# Antibody substitutions against a Bowmanella RidA family protein

The target is a RidA family protein from Bowmanella: MKKTAPLKTALTGLLLTCLATTLQAAELKRTFTQPYQQDIGYAQVVRDGNMLYLSGVGSGGKTVEEQMLNAYKVIGMVLNEQGAGLSDILQERISTTDMDALKAAIPARKALFGEGQYPASSWYQIDRLFMPDMMIEIEVIARVPEAK

The starting antibody Fv, numbered sequentially along each chain (H: heavy, L: light; target residues unprefixed), is: VH: EVQLQESGPSLVKPSQTLSLTCSVTGDYFFFDTWSWIRKFPGNKLEYMGYINFLDIAKYHPSLKSRISITRDTSKNQYYLQLNSVTTEDTATYYCASELVMVWGAGTTVTVSS VL: DIVLTQSPATLSVTPGDSVSLSCRASQSVDHNLHWYQQKSHESPRLLIKYTSTLSSGIPSRFSGSGSGTDFTLSINSVETEDFGMYFCQQFIESPYTFGGGTKLEIK

Predicted complex (target, then binder):
Amino acid sequence: MKKTAPLKTALTGLLLTCLATTLQAAELKRTFTQPYQQDIGYAQVVRDGNMLYLSGVGSGGKTVEEQMLNAYKVIGMVLNEQGAGLSDILQERISTTDMDALKAAIPARKALFGEGQYPASSWYQIDRLFMPDMMIEIEVIARVPEAK
Amino acid sequence: EVQLQESGPSLVKPSQTLSLTCSVTGDYFFFDTWSWIRKFPGNKLEYMGYINFLDIAKYHPSLKSRISITRDTSKNQYYLQLNSVTTEDTATYYCASELVMVWGAGTTVTVSS
Amino acid sequence: DIVLTQSPATLSVTPGDSVSLSCRASQSVDHNLHWYQQKSHESPRLLIKYTSTLSSGIPSRFSGSGSGTDFTLSINSVETEDFGMYFCQQFIESPYTFGGGTKLEIK
């Protein structure tokens, strides 16, 4: 049996390839979907990377349920323009002048989402909203879905 | 599903007031901006102005002295008045919803003696 | 006022060609630039909103790109139904303005 094991001191030249990733600070993108938003001084959406921060949405209707459904239609349109949908809502806040009416609208609200695909949600009763006829306003934070 | 339809005279004499109506049907969204746009002969488009859900109207600076945009929410109607018209006001007039970005079919108005 | 300059004024092509239409703004409009198509005897139809978002029902052969002051509408493999006028519109500040249009016509 021949055994030769030379002790090898390898000075491995570590080639440090610095992966120069161009870290670009996320540019905020502000979307104004209506002229009046600039007149009042707010954006409908502020986008920070894949995060979407929506201003509160209210809409017309004779009942809290009607206003709620119409507000979600507008939210859906705004989200779709950004590449997202209602299923991409992470968090919402719902302000209403009539909590009992909002509770009665739960089945209609649930139907807008896939089963188990509900956002984080907080509901508040308040004295009044911006317009005298407003009974509900929905504020949304959403995320643009990642490609699979 | 939102539909807009312009109506009014097709012929107006110089110095008269042009009055047009926009009727909106289908889905209704309370928080919208409703605008008037015209297309001149030669395909130039001009955004004339708008009215929003707060009844705040804004007008193109060149029209501001003679234009009025108003609405009647009980009828879902929006109105254009253009005073002291000249032959240069001959155009196709459109109303539009800015929320859903849909235009009406348009109505052609000729200003001629 | 923000001036939108479209070029070319007329673009003559054969069906199947791919084309690009230019819209240049006199100052930045960020991404608030929309594209409309108008065929003879029809109202304008929204093609592209916010620079690059296809409007509902618009064929995928249409696409938009650009930012700030320089914008492009692209039509990949022009079809006979695509002939007509194309307008860009800025919606960032009043008075809102349109470009002068590009006429897409059959060669």

All structures and binding changes here are computed predictions rather than measurements.

## 1. H:T33Y+L:F91H

Does H:T33Y+L:F91H strengthen the binder's hold on the target?

No, predicted binding gets weaker. In the starting parent sequence, H:T33 hydrogen-bonds to Q34 through both backbone and side chain, and joins L:F91 against P35. The variant cannot be placed reliably. Tyrosine may be too bulky here, but neither substitution can be blamed alone.

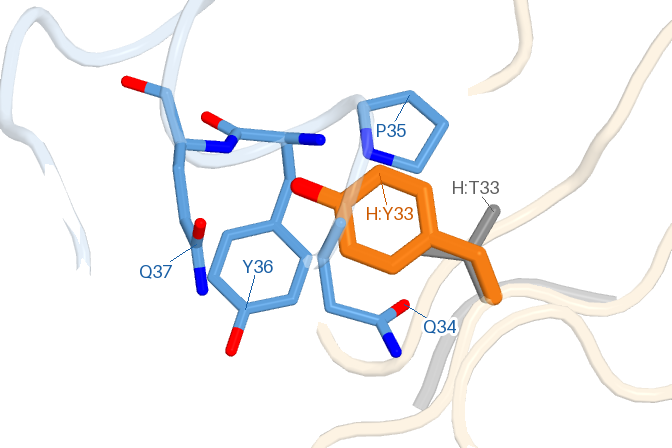
H:T33Y overlaid on the parent's pose, with the old side chain gray, the new one orange, and target residues Q34, P35, Y36 and Q37 blue. These views use one predicted model apiece and draw its polar contacts as dashes; the text counts only contacts that most of the models share.

## 2. H:T33S

Does H:T33S tend to improve or spoil binding?

In the prediction, it seems to do neither. Serine keeps the backbone bond to Q34 and the P35 contact, which may be enough, although the side-chain bond to Q34 disappears.

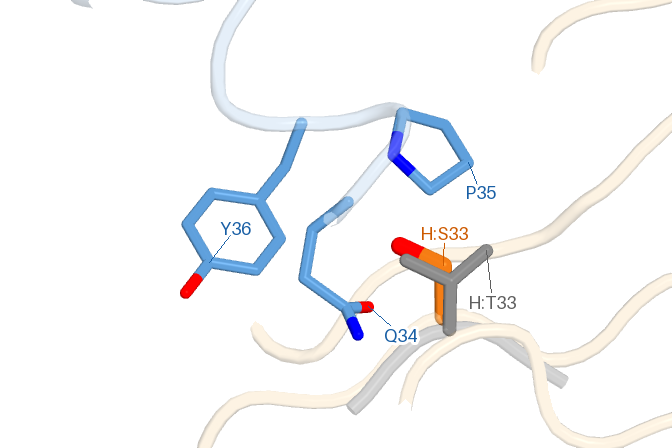
H:T33S beside Q34, P35 and Y36.

## 3. H:E98G

Is the H:E98G variant an improvement over the parent sequence?

No, its predicted binding is on par. H:E98, in CDR-H3, only grazes T33 and Q34, and glycine still brushes Q34, so the acidic side chain probably contributes little.

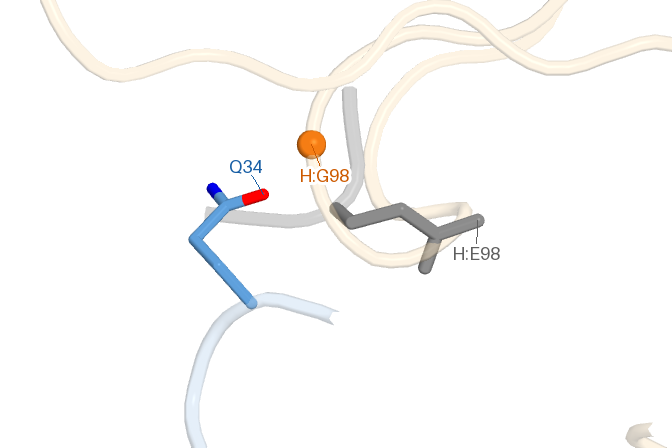
H:E98G beside Q34.

## 4. H:F29L+H:N52Q

How would binding shift if the binder took on H:F29L+H:N52Q?

It is predicted to stay about level. Leucine gives up the ring's contacts with K73 and V74, while glutamine rests against Y36 as asparagine does. Gains elsewhere, including a backbone bond from L:F91 to Q38, may compensate.

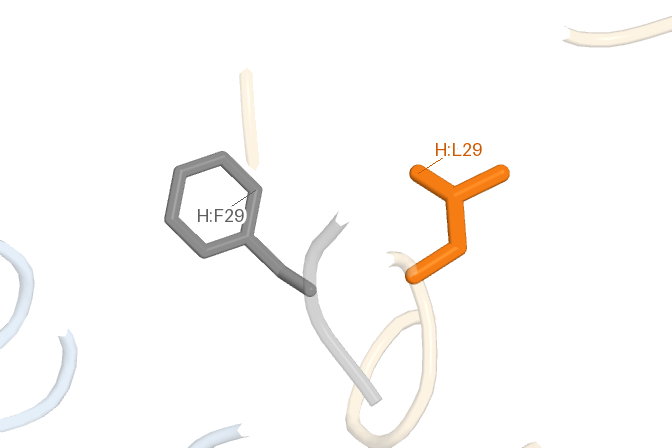
H:F29L, with the parent overlaid on the new pose and no target residue close enough to draw.

## 5. L:I92L

Suppose L:I92L were present. Would this be a poorer binder?

No, it is predicted to be about as good. Both residues hydrogen-bond to Q38 through the backbone, which probably makes their different branching unimportant. The starting design remains the parent sequence.

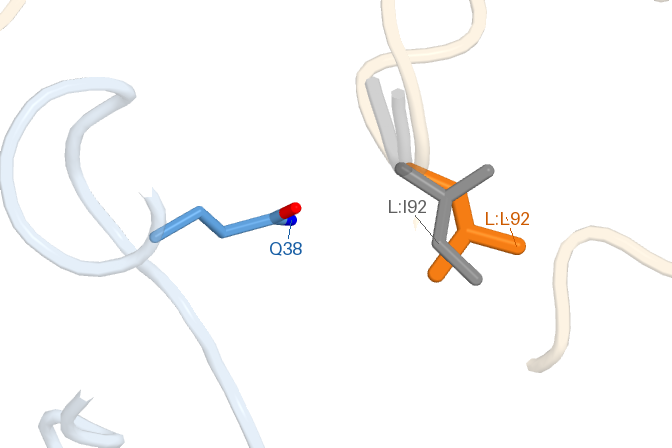
L:I92L beside Q38.

## 6. H:F31Y

Does H:F31Y strengthen the binder's hold on the target?

Yes, predicted binding strengthens greatly. This CDR-H1 phenylalanine lies against G58, S59 and M134. Tyrosine keeps those contacts, reaches M131, and adds a hydrogen bond to D133 and a backbone bond to Q34. Its hydroxyl plausibly satisfies an acidic group beside an otherwise ring-friendly surface. Nearby, H:F29 trades K73 and V74 for backbone bonds to S59 and G60. This variant becomes the parent sequence.

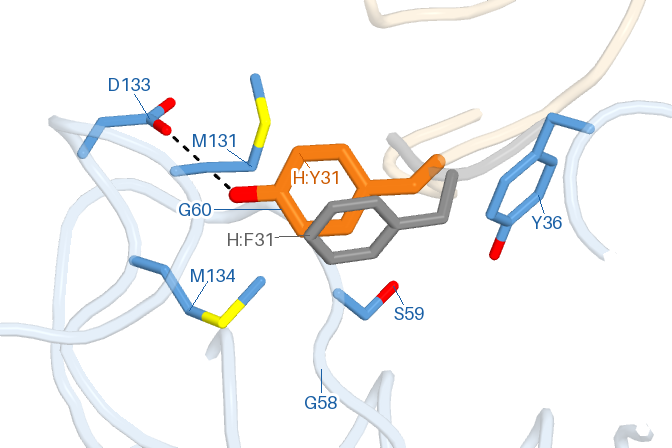
H:F31Y among Y36, G58, S59, G60, M131, D133 and M134.

## 7. H:Y50T+L:N32G

Does H:Y50T+L:N32G tend to improve or spoil binding?

It is predicted to spoil it badly. In the parent sequence, H:Y50 touches P35 and hydrogen-bonds to D39, while L:N32 bonds to the backbone of R30 and F32. The variant has no dependable modelled position. Shortening both side chains probably removes these supports, though their separate costs are unknown.

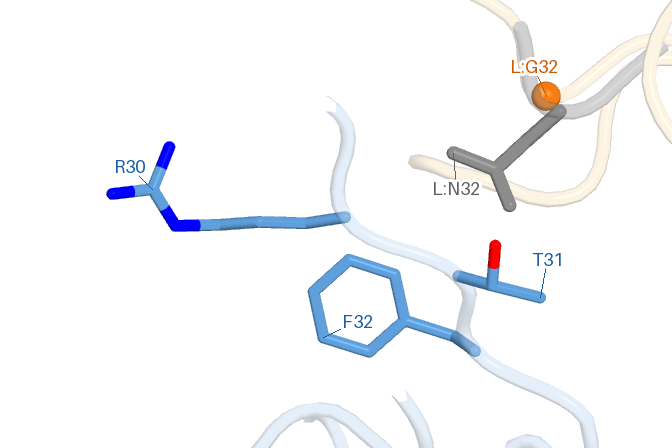
L:N32G overlaid on the parent's pose, beside R30, T31 and F32.

## 8. L:N32L

Is the L:N32L variant an improvement over the parent sequence?

Yes, it is a predicted improvement. In CDR-L1, asparagine's bonds to the R30 and F32 backbone give way to leucine's packing against T31 and F32. L:Y50 gains a bond to the F32 backbone, so leucine may add nonpolar contact while a neighbour meets the polar need. The substitution is carried forward.

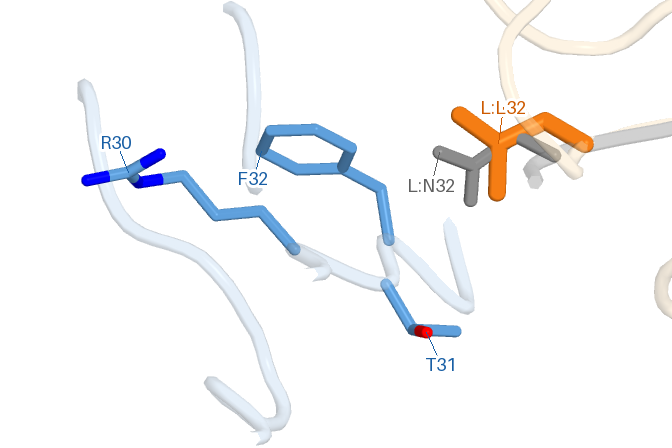
L:N32L beside R30, T31 and F32.

## 9. H:N52Y+L:F91N

How would binding shift with H:N52Y+L:F91N?

It is predicted to strengthen. H:Y52 offers Y36 an aromatic ring in place of a small amide. L:N91 exchanges phenylalanine's contacts with Q34 and P35 for a backbone bond to Q38. H:Y50 also reaches Y36 and H:F53 reaches F130, although H:K58 loses its salt bridge to D39. Fuller aromatic packing may explain the gain, but neither substitution is tested alone. Both enter the parent sequence.

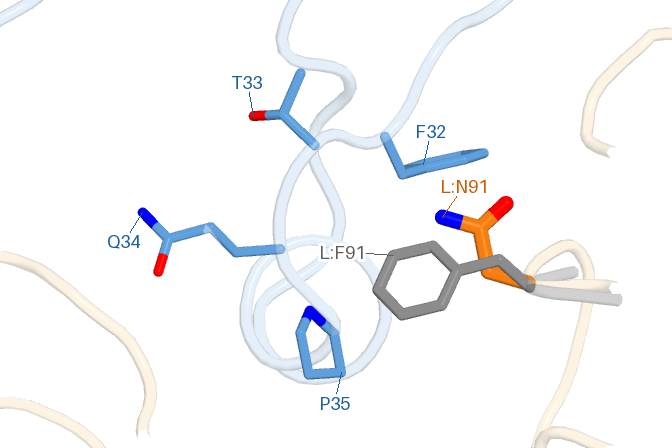
L:F91N beside F32, T33, Q34 and P35.

## 10. H:F30R+H:Y50W

Suppose H:F30R+H:Y50W were present. Would this be a poorer binder?

Yes, a poorer one is predicted. Arginine keeps the G60 contact and adds a salt bridge to D133. Tryptophan retains P35 but loses tyrosine's Y36 contact and hydrogen bond to D39. Those losses may outweigh the new charge pairing, though arginine could carry its own cost.

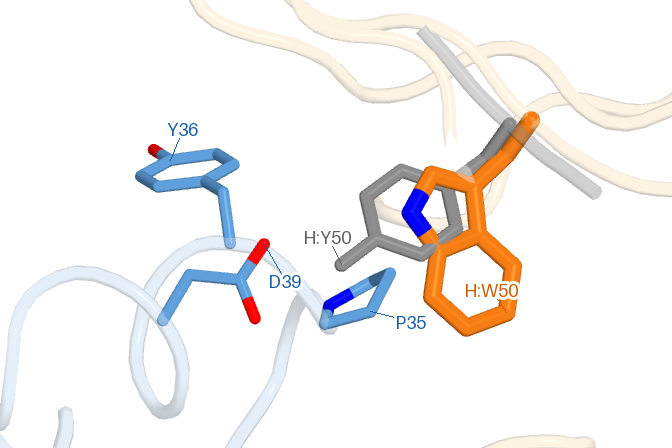
H:Y50W beside P35, Y36 and D39.

## 11. H:D27Q+L:L32E

Does H:D27Q+L:L32E strengthen the binder's hold?

No, modelled binding gets weaker. H:D27 has no stable contact in the parent sequence, and glutamine merely skims K73. Glutamate replaces leucine's packing against T31 and F32 with a bond to the F32 backbone. Placing a charge on that surface is the likelier cause, although the pair leaves this unproven.

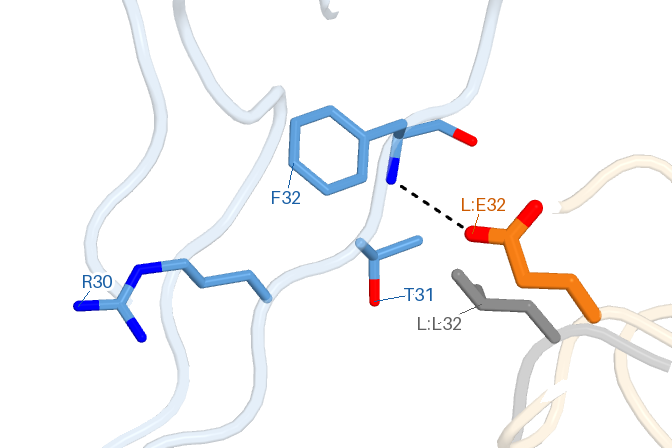
L:L32E beside R30, T31 and F32.

## 12. H:T33S+L:P95I

Does H:T33S+L:P95I tend to improve or spoil binding?

It is predicted to improve it. Serine preserves both hydrogen bonds to Q34 and the P35 contact, while neither L:P95 nor L:I95 engages the target steadily. H:F29, back against K73 and V74 in the parent sequence, again forms backbone bonds to S59 and G60. The substituted residues' own contacts do not explain the gain, and H:T33S alone is neutral in the starting design. Both substitutions are carried forward.

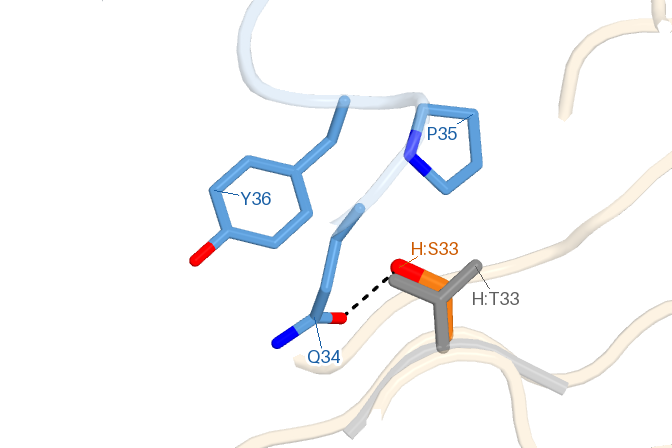
H:T33S beside Q34, P35 and Y36.

## 13. H:K58N+L:I92Q

Is the H:K58N+L:I92Q variant an improvement over the parent sequence?

No, computed binding is on par. Asparagine replaces lysine's salt bridge to D39 with a hydrogen bond, suggesting that a neutral polar partner can suffice. L:I92 and L:Q92 both make only glancing contact with Q38.

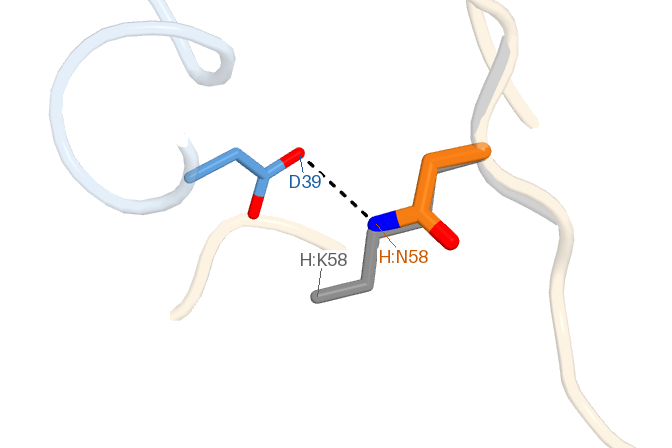
H:K58N beside D39.

## 14. H:F29D

How would binding shift if the binder took on H:F29D?

Little shift is expected. Phenylalanine holds S59 and G60 through backbone bonds, and aspartate hydrogen-bonds to the same pair. Elsewhere, H:D27 gains a salt bridge to K73 while H:F30 loses N70 and V74. This target loop apparently needs no ring at H:29.

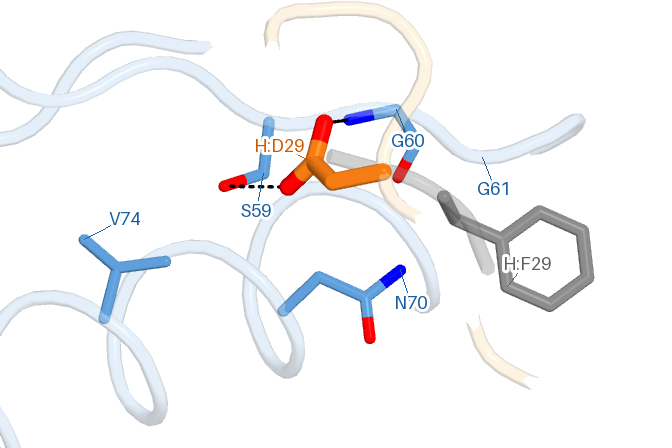
H:F29D with S59, G60, G61, N70 and V74.

## 15. L:N91G+L:I92L

Suppose L:N91G+L:I92L were present. Would binding be poorer?

No, it is modelled as about equally good. Glycine loses asparagine's bonds to the F32 backbone and Q38. However, L:L92 forms a backbone bond to Q38, which isoleucine only brushes, so one neighbour may cover for the other.

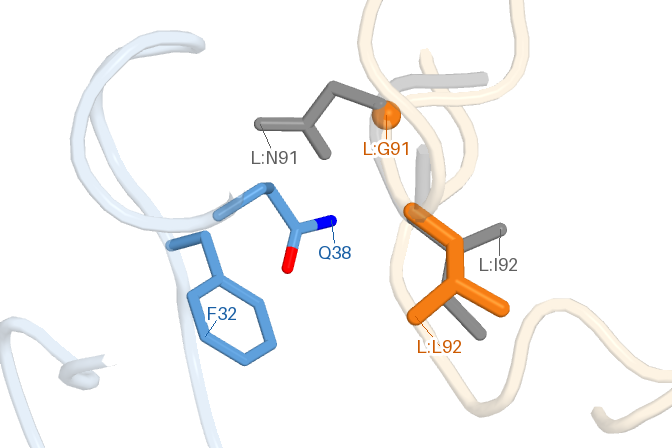
L:N91G+L:I92L beside F32 and Q38.

## 16. H:Y50E

Does H:Y50E strengthen the binder's hold?

No, predicted binding gets much weaker. Tyrosine lies against P35 and Y36 and hydrogen-bonds to D39, whereas glutamate makes no lasting contact. The binder shifts, and H:F29 loses its bonds to S59 and G60. Removing the ring and placing a negative charge near D39 probably both hurt.

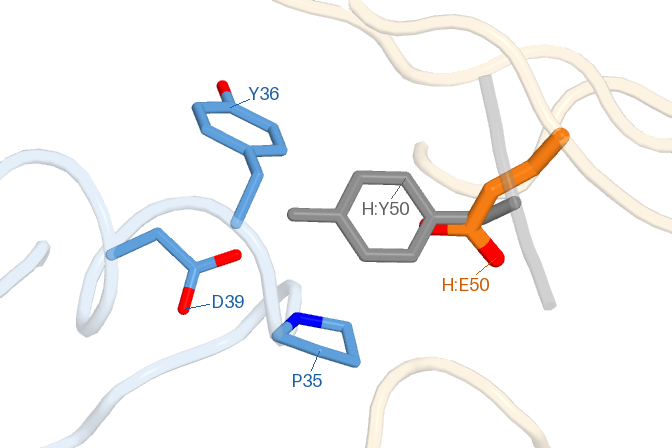
H:Y50E beside P35, Y36 and D39.

## What this target wants from a binder

The best design is variant 12, which accumulates H:F31Y+H:T33S+H:N52Y+L:N32L+L:F91N+L:P95I and is predicted to bind far better than the start: VH: EVQLQESGPSLVKPSQTLSLTCSVTGDYFFYDSWSWIRKFPGNKLEYMGYIYFLDIAKYHPSLKSRISITRDTSKNQYYLQLNSVTTEDTATYYCASELVMVWGAGTTVTVSS VL: DIVLTQSPATLSVTPGDSVSLSCRASQSVDHLLHWYQQKSHESPRLLIKYTSTLSSGIPSRFSGSGSGTDFTLSINSVETEDFGMYFCQQNIESIYTFGGGTKLEIK

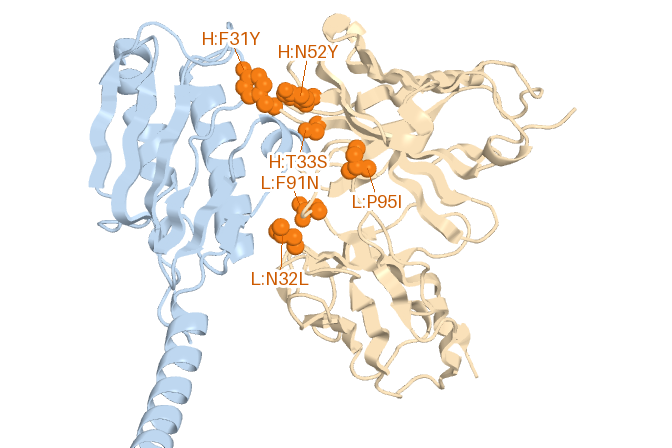
The final complex, with the target pale blue, the binder pale orange, and side chains that differ from the start as orange spheres.

The predictions favor tyrosines that combine packing with a hydrogen bond to an acid: H:Y31 against G58, S59, M131 and M134 while bonding to D133, and H:Y50 against P35 and Y36 while bonding to D39. They also favor a nonpolar leucine at L:32, against T31 and F32, and a small hydroxyl-bearing residue at H:33, beside Q34. H:F53 and H:L54 cover the hydrophobic F130 and M131, though no alternatives are tested.

H:N52Y+L:F91N and H:T33S+L:P95I are supported only as pairs. Positions H:29, H:58, H:98 and L:92 tolerate the substitutions tried.

The clearest thing to avoid is glutamate at H:50. Paired variants also caution, less conclusively, against threonine or tryptophan there, tyrosine at H:33, and glycine or glutamate at L:32.